Biochemist: What stands out at this site is a lysine on a helix, a long, positively charged side chain beside a surface made largely of small and greasy residues. The target is a DUF7768 domain-containing protein from unclassified Butyrivibrio, and the binder is a nanobody. Here are the two chains, each numbered straight along its sequence rather than by an antibody scheme.
Target: MSRPLAYVTSAWSEDDIEAKETAIKYCRRLYQAGYSPICPLLLQKEFLDDDDNKEHKDRIDMAEELLRRSRVVVVCGKATDENVKTDIALAKRLGIVSTTLDGILNVDKKTK
Starting binder: EVQLVESGGGLVQAGGSLRLSCVASGIDIADDLMAWYRQPPGNERDWVATIQGRHTFYADSVKGRFTVSRDNAKNTLYLQMNSLEPEDTATYYCWDVVNNIWGQGTLVTVSS

The two are predicted to dock like this:
């Protein structure tokens, strides 16, 4: 059985180590809930220089491709920055459902 | 000025109903990813419900009793709360996830 893709978006932190550790925890919870989490903070940010204009644009293009293939966008944390806002806006344009981490973790319990 | 203002809270006996409103001013919340949270006395803020478009998500503790909805013409998010229990006692907050704006809260007290 396939695990549906869940695009993880969360506000960036000034502390890259803390942001990465927190993103790992979010992804772990989604994995335990039966999803295939994908998180740009743990992927594209590791090999792209977002301060370079071309690589920033390329990251946005990659995000769009990932979103098109995602079942859902999951907003993690209780704060939203411009990165999260951009991801939600892209998902809305593509018709991809956005929800919160708490929301998605409770979706299937009543059907079983 | 951009703000969300909750209203409709109050004192109600167990088994009763309340309808909370979250009126936005200074922003348009139509089609935004929105959520309701609650903070019981002396506790952390807990997730209640999430809405995006026609998609709704509920915490297990409120499923079947609470309904989140939105009236785009009135720029207002609602939470209909039925079959209230003392454990539902909390300050209820709305959150515009897209714009990262929280309301100031409305107190709901459910007496036995």
């Amino acid at each position: 059985m396939s695990r549906p893709l869940a695009y993880v978006t969360s506000a960036w932190s000034e502390d890259d180590i803390e942001a990465k550790e927190t993103a790992i925890k979010y992804c772990r919870r989604l994995y335990q809930a039966g999803y295939s989490p994908i998180c740009p903070l743990l992927l594209q940010k590791e090999f792209l220089d977002d301060d370079d204009n071309k690589e920033h644009k390329d990251r946005i293009d990659m995000a769009e491709e990932l979103l098109r293939r995602s079942r859902v966008v999951v907003v993690c944390g209780k704060a939203t920055d411009e990165n999260v806002k951009t991801d939600i806006a892209l998902a809305k344009r593509l018709g991809i459902v956005s929800t919160t981490l708490d929301g998605i973790l409770n979706v299937d319990k009543k059907t079983k | 000025e951009v703000q969300l203002v909750e209203s409709g809270g109050g004192l109600v006996q167990a088994g009763g109903s309340l309808r909370l409103s979250c009126v936005a001013s200074g922003i348009d919340i139509a089609d935004d990813l929105m959520a309701w949270y609650r903070q019981p006395p002396g506790n952390e803020r807990d997730w209640v419900a999430t809405i995006q478009g026609r998609h709704t998500f509920y915490a297990d503790s409120v499923k079947g009793r609470f309904t989140v909805s939105r009236d785009n013409a009135k720029n207002t998010l609602y939470l209909q709360m039925n079959s209230l229990e003392p454990e539902d006692t909390a300050t209820y907050y709305c959150w515009d996830v897209v714009n990262n704006i929280w309301g100031q809260g409305t107190l709901v007290t459910v007496s036995s």
The lysine is the target's K85. What meets it, and what surrounds it?

Structural biologist: The binder's N99, in CDR3, hydrogen-bonds to K85. Nearby, the binder's V98 rests against the target's I88, and N100 lies over A79 and T80. CDR1 and CDR2 cover the target strand residues S98, T99 and T100, while W47 and F57 reach the helix around G103. Nobody has measured any affinity here: the structures and the verdicts on binding are all computed predictions.

Biochemist: The starting binder is our first template. The first candidate carries L33N. Does that replacement make it a better binder?

Structural biologist: No, a worse one, by prediction. L33 is in CDR1, and in the template it lies against the target's S98 and T99. The model can't place N33 reliably, so there are no new contacts to compare. A likely reason is that asparagine gives up leucine's greasy surface for a polar amide. The template stays as it is.

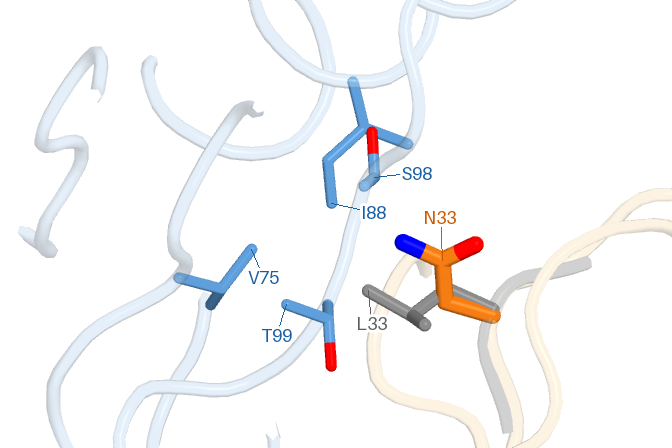
Close-up of L33N laid onto the earlier design's pose, near the target's V75, I88, S98 and T99, with the old side chain in gray, the new one in orange and target residues in blue. These views use one predicted model apiece and draw its polar contacts as dashes; some don't hold up in repeat predictions, and the text doesn't count them.

Biochemist: Next is A30V, also in CDR1. For binding to the target, is that variant an upgrade or a downgrade?

Structural biologist: Neither; the prediction is a sideways move. A30 sits at the rim and only grazes the target's K92. V30 makes no lasting contact at all. With so little at stake before or after, a flat result is unsurprising. The template is unchanged.

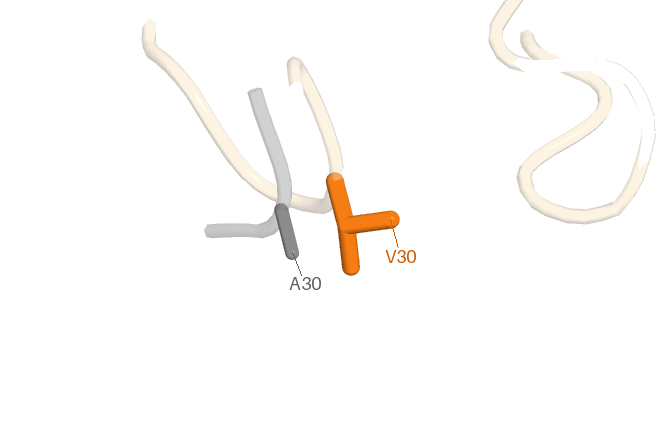
Close-up of A30V, with no target residue close enough to be drawn.

Biochemist: Now CDR3, with V98T. Would the binder bind better or worse after it?

Structural biologist: Better, according to the prediction. T98 still rests against the target's I88, as V98 did. The visible gains are elsewhere: the binder's D31 forms a salt bridge with K92, and W95 now reaches T80. Threonine is about valine's size but carries a hydroxyl, which may suit a spot that has both I88 and charged K85 close by. How the swap brings about the distant gains isn't clear from the contacts. T98 joins the template.

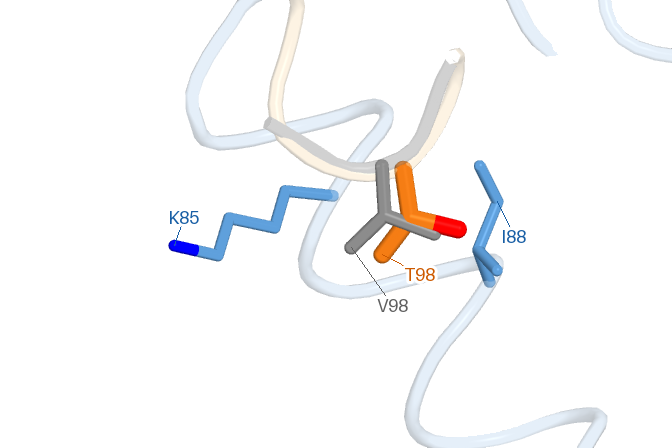
Close-up of V98T, with the target's K85 and I88.

Biochemist: From that new template, take the pair Y58W/T98S. Could it cost the binder some of its grip on the target?

Structural biologist: Yes, the grip is predicted to loosen. Y58, in CDR2, has only a slight contact with the target's N106, and T98 lies against I88. Neither new side chain is placed with confidence. Serine lacks threonine's methyl group, so it offers I88 less, but the two replacements came together and the blame can't be divided. The template keeps Y58 and T98.

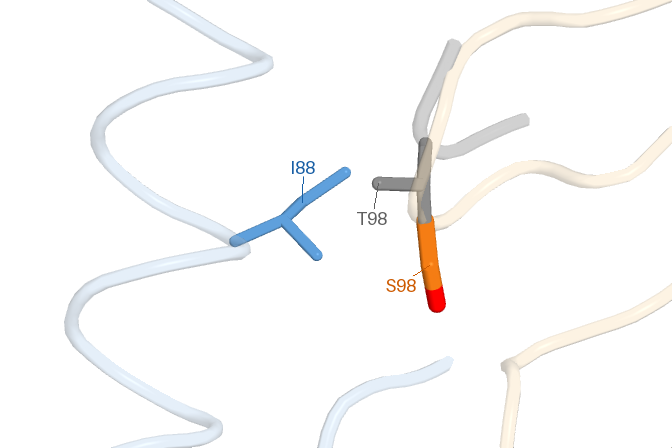
Close-up of T98S from the paired candidate, with the target's I88.

Biochemist: What about N100Y, at the far end of CDR3? Does it strengthen how the binder holds onto the target?

Structural biologist: No, binding is predicted to get weaker. In the template, N100 covers the target's A79 and T80, and its side chain hydrogen-bonds to the backbone of T80. The model finds no dependable position for Y100. A bulky ring in place of a compact amide probably fits poorly here. N100 stays.

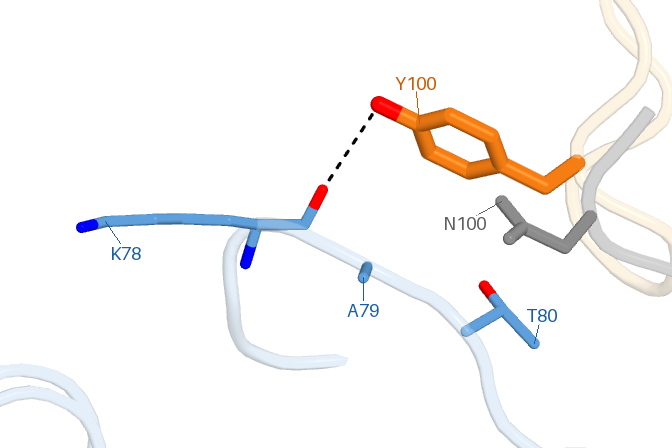
Close-up of N100Y, with the target's K78, A79 and T80.

Biochemist: Back to position 98, with T98N. Should it be avoided?

Structural biologist: Yes, binding is expected to drop. T98 touches the target's I88, and the model leaves the location of N98 unsettled. Asparagine is polar throughout its side-chain tip and has no methyl to set against I88, which may be the problem. T98 remains in the template.

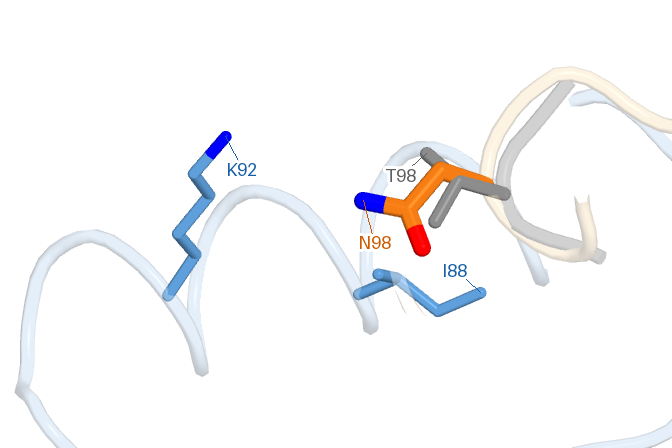
Close-up of T98N, with the target's I88 and K92.

Biochemist: And T50A, in CDR2? Does that one make a better binder?

Structural biologist: No, a much worse one, the model predicts. T50 hydrogen-bonds to the target's T100. Alanine has no hydroxyl and so can't make that bond with its side chain, which is the likeliest reason for so large a fall. The pose of A50 is itself uncertain. The template keeps T50.

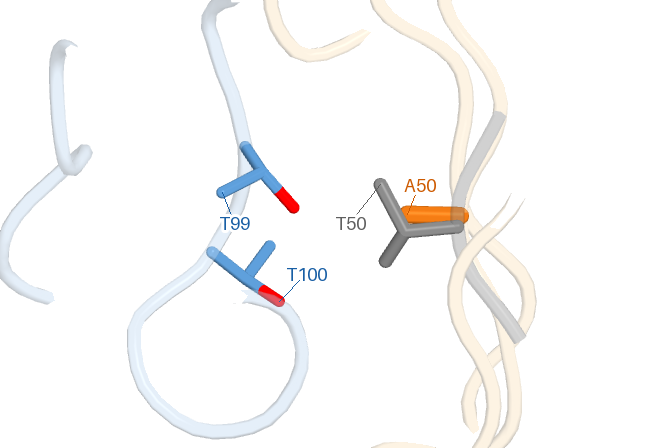
Close-up of T50A, with the target's T99 and T100.

Biochemist: The next candidate is a double, Y58H/T98N. Upgrade or downgrade?

Structural biologist: A steep downgrade, by prediction. Y58 has its light contact with N106 and T98 its contact with I88; neither H58 nor N98 is placed reliably. T98N was already predicted to hurt by itself, so it may well contribute here. What H58 adds can't be read from the contacts. The template doesn't change.

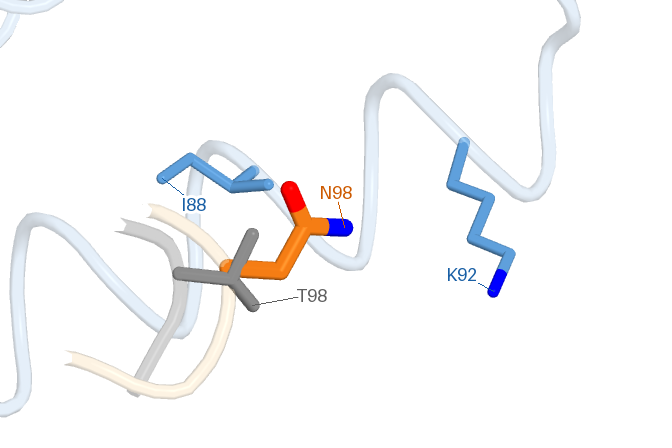
Close-up of T98N from the paired candidate, with the target's I88 and K92.

Biochemist: Position 100 again, now N100P. Would the binder bind better or worse?

Structural biologist: Worse, apparently, though this too is only a prediction. N100 covers A79 and T80 and bonds through its side chain to T80's backbone. Proline's side chain has no polar group with which to replace that bond, a plausible cause of the loss. P100 has no trustworthy modelled position. N100 stays in the template.

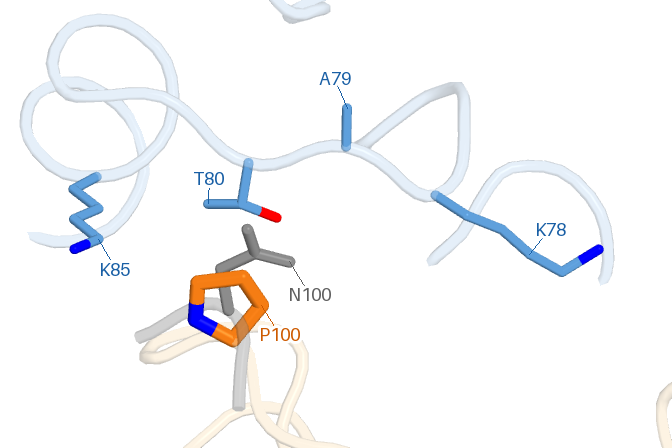
Close-up of N100P, with the target's K78, A79, T80 and K85.

Biochemist: Then a pair spanning two loops: D28T in CDR1 with Q52N in CDR2. Could it cost the binder some of its grip?

Structural biologist: No, the grip is predicted to tighten. Residue 28 makes no lasting contact with the target either as aspartate or as threonine. The visible change is at 52, where Q52 lay against the target's S98 and the side chain of N52 now hydrogen-bonds to S98's backbone. The shorter amide may simply suit the space better. Still, nothing separates the two replacements, so N52 can't be given sole credit. Both enter the template.

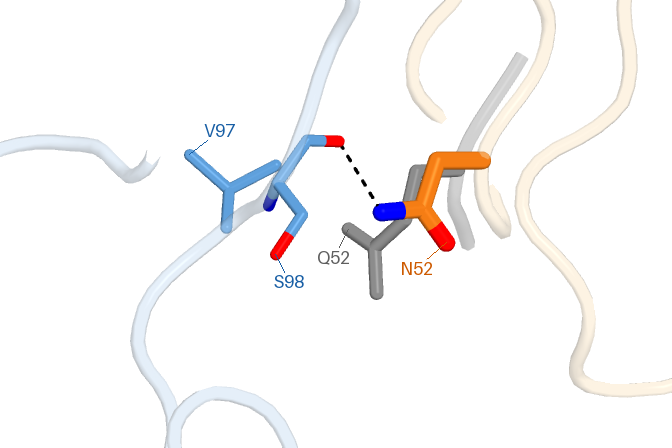
Close-up of Q52N from the paired candidate, with the target's V97 and S98.

Biochemist: With T28 and N52 in place, try T98S alone. Does it strengthen the hold on the target?

Structural biologist: No, binding is predicted to become much weaker. In this template T98 has light contacts with the target's T80, K85 and I88; S98 keeps faint ones with K85 and I88 only. More is lost nearby: L33 no longer reaches V75, and N99 loses its hydrogen bond to K85. The missing methyl is the only chemical difference, so it presumably helps hold this part of the loop in place. T98 is kept.

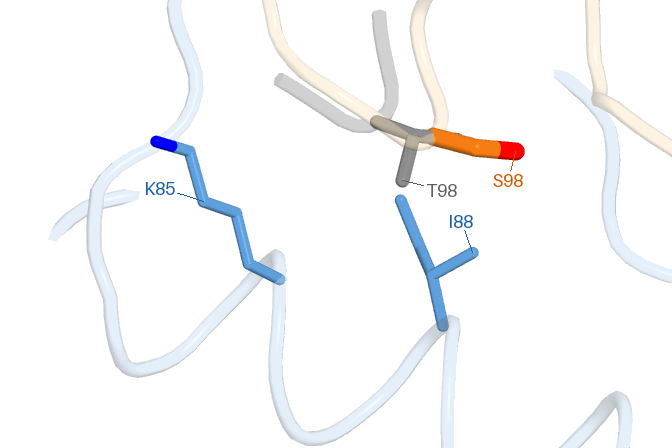
Close-up of T98S, with the target's K85 and I88.

Biochemist: On to F57W, in CDR2. Should it be avoided?

Structural biologist: No, it's predicted to boost binding, and by a wide margin. F57 sits against the target's T99, G103 and V107. W57 keeps all three and adds V97. Tryptophan's larger aromatic surface probably covers more of this mostly uncharged patch. W57 becomes part of the template.

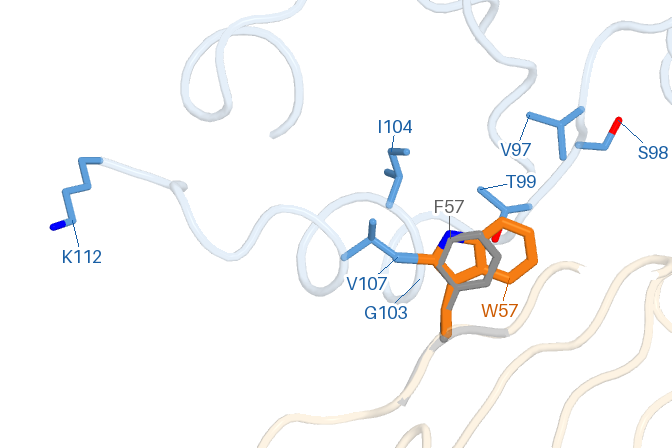
Close-up of F57W, with the target's V97, S98, T99, G103, I104, V107 and K112.

Biochemist: From there, the pair T50I/N99S. Does it make a better binder?

Structural biologist: No, a far worse one, by prediction. I50 still lies against the target's T100, but T50's hydrogen bond to it is gone. S99 makes no stable contact where N99 had bonded to K85. Contacts with K78 from Y37 and W102 vanish too, as does W95's contact with T80. Isoleucine can't hydrogen-bond through its side chain, which fits the earlier fall with T50A, but S99's share remains unknown. The template keeps both original residues.

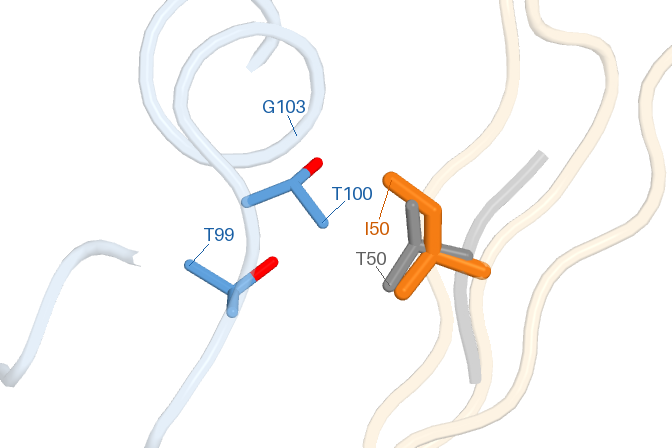
Close-up of T50I from the paired candidate, with the target's T99, T100 and G103.

Biochemist: Another pair: N52R/N99T. Is the variant an upgrade or a downgrade?

Structural biologist: A downgrade, and a large one in the predictions. The template's N52 bonds to the backbone of S98, and its N99 bonds to K85. Neither R52 nor T99 has a dependable modelled position. Arginine is much longer than asparagine and may not fit the same space, but the contacts don't show which replacement does the damage. N52 and N99 stay.

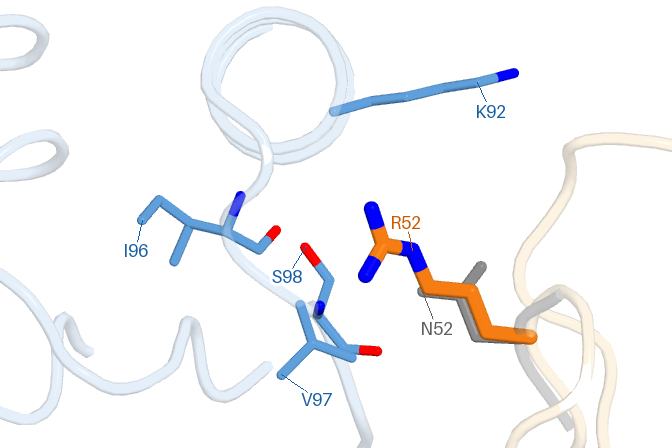
Close-up of N52R from the paired candidate, laid onto the earlier design's pose, with the target's K92, I96, V97 and S98.

Biochemist: N100K, then. Would the binder bind better or worse after it?

Structural biologist: Much worse, the model suggests. N100 again starts out against A79 and T80, with its side chain bonded to T80's backbone. K100 can't be placed with confidence. Lysine swaps a compact, neutral amide for a long, positive chain, close to the target's own K78, so size or charge could be to blame. The template holds on to N100.

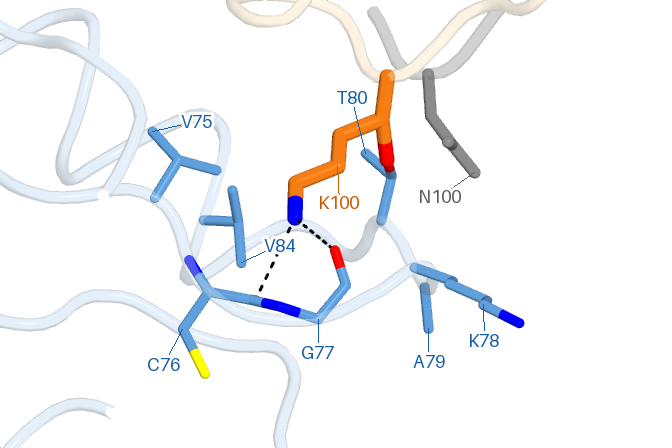
Close-up of N100K, with the target's V75, C76, G77, K78, A79, T80 and V84.

Biochemist: Position 98 once more, with T98L. Could it cost the binder some of its grip?

Structural biologist: Yes, the grip is predicted to loosen greatly. Oddly, L98 has firmer contact with K85 and I88 than T98, which only skims them and T80. More contact at this position evidently doesn't mean tighter predicted binding. Leucine is larger and has no hydroxyl, and either difference could matter. T98 stays in the template.

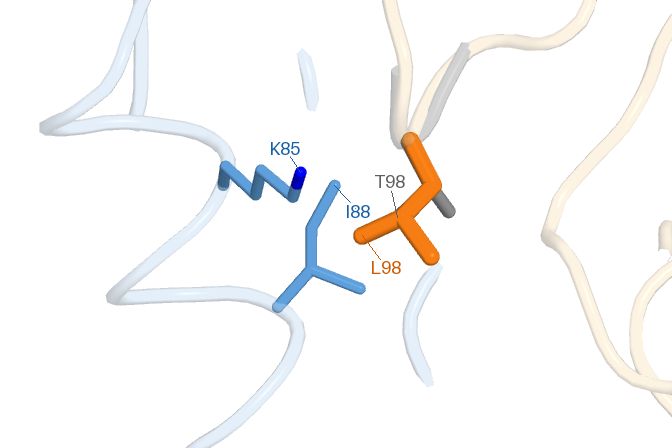
Close-up of T98L, with the target's K85 and I88.

Biochemist: And Y58T/T98V, which restores the starting valine at 98. Does it strengthen the hold?

Structural biologist: No, binding is predicted to weaken. T58 touches N106 as lightly as Y58 did, and V98 presses more fully on K85 and I88. But D31 loses its salt bridge with K92, and L33 loses V75. That salt bridge appeared when V98 became T98, so its loss here fits the reverse swap, though T58 can't be ruled out as a contributor. The template stands.

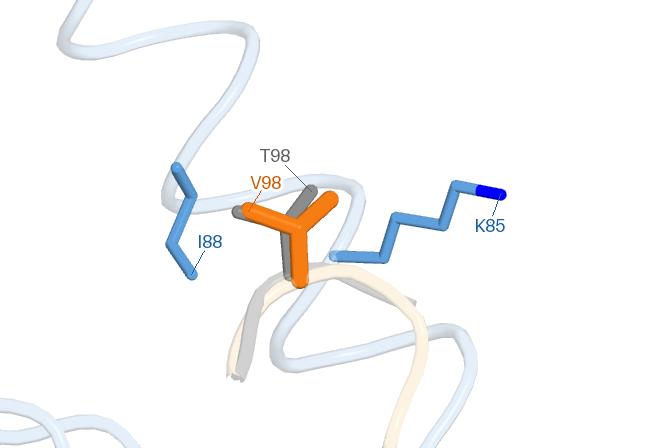
Close-up of T98V from the paired candidate, with the target's K85 and I88.

Biochemist: So which design ends up in front?

Structural biologist: The template that gained W57. It differs from the starting binder by D28T, Q52N, F57W and V98T, and is predicted to bind far better.
Overall best binder: EVQLVESGGGLVQAGGSLRLSCVASGITIADDLMAWYRQPPGNERDWVATINGRHTWYADSVKGRFTVSRDNAKNTLYLQMNSLEPEDTATYYCWDVTNNIWGQGTLVTVSS

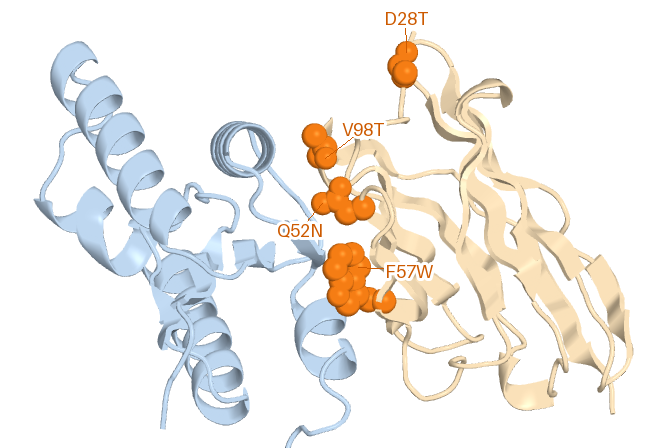
The whole final complex, target in pale blue and binder in pale orange, with the side chains that differ from the start shown as orange spheres.

Biochemist: What does this target want from a binder, then?

Structural biologist: The predictions favor a broad aromatic at 57, where tryptophan covers V97, T99, G103 and V107. They favor threonine at 50, hydrogen-bonded to T100; alanine alone fell far, and isoleucine fell in a pair. At 33 they prefer greasy leucine over asparagine, against V75, S98 and T99.

Biochemist: And CDR3?

Structural biologist: Keep asparagine at 100, bonded to T80's backbone: tyrosine, proline and lysine all lost ground. At 98, threonine is favored over everything tried. Serine, asparagine and leucine each did worse alone, and valine did worse as the starting residue, so neither extra grease nor extra polarity pays there. Asparagine at 99, facing K85, looks worth keeping, but it was only ever replaced alongside something else. The same doubt covers asparagine at 52, which came in with T28 and was replaced only in a pair.

Biochemist: What should a designer avoid?

Structural biologist: By these predictions, removing the hydroxyl at 50, putting bulk or charge at 100, and judging position 98 by contact alone. It also seems wise to leave D31 free to pair with K92. The rim at 30 matters little, at least for alanine against valine.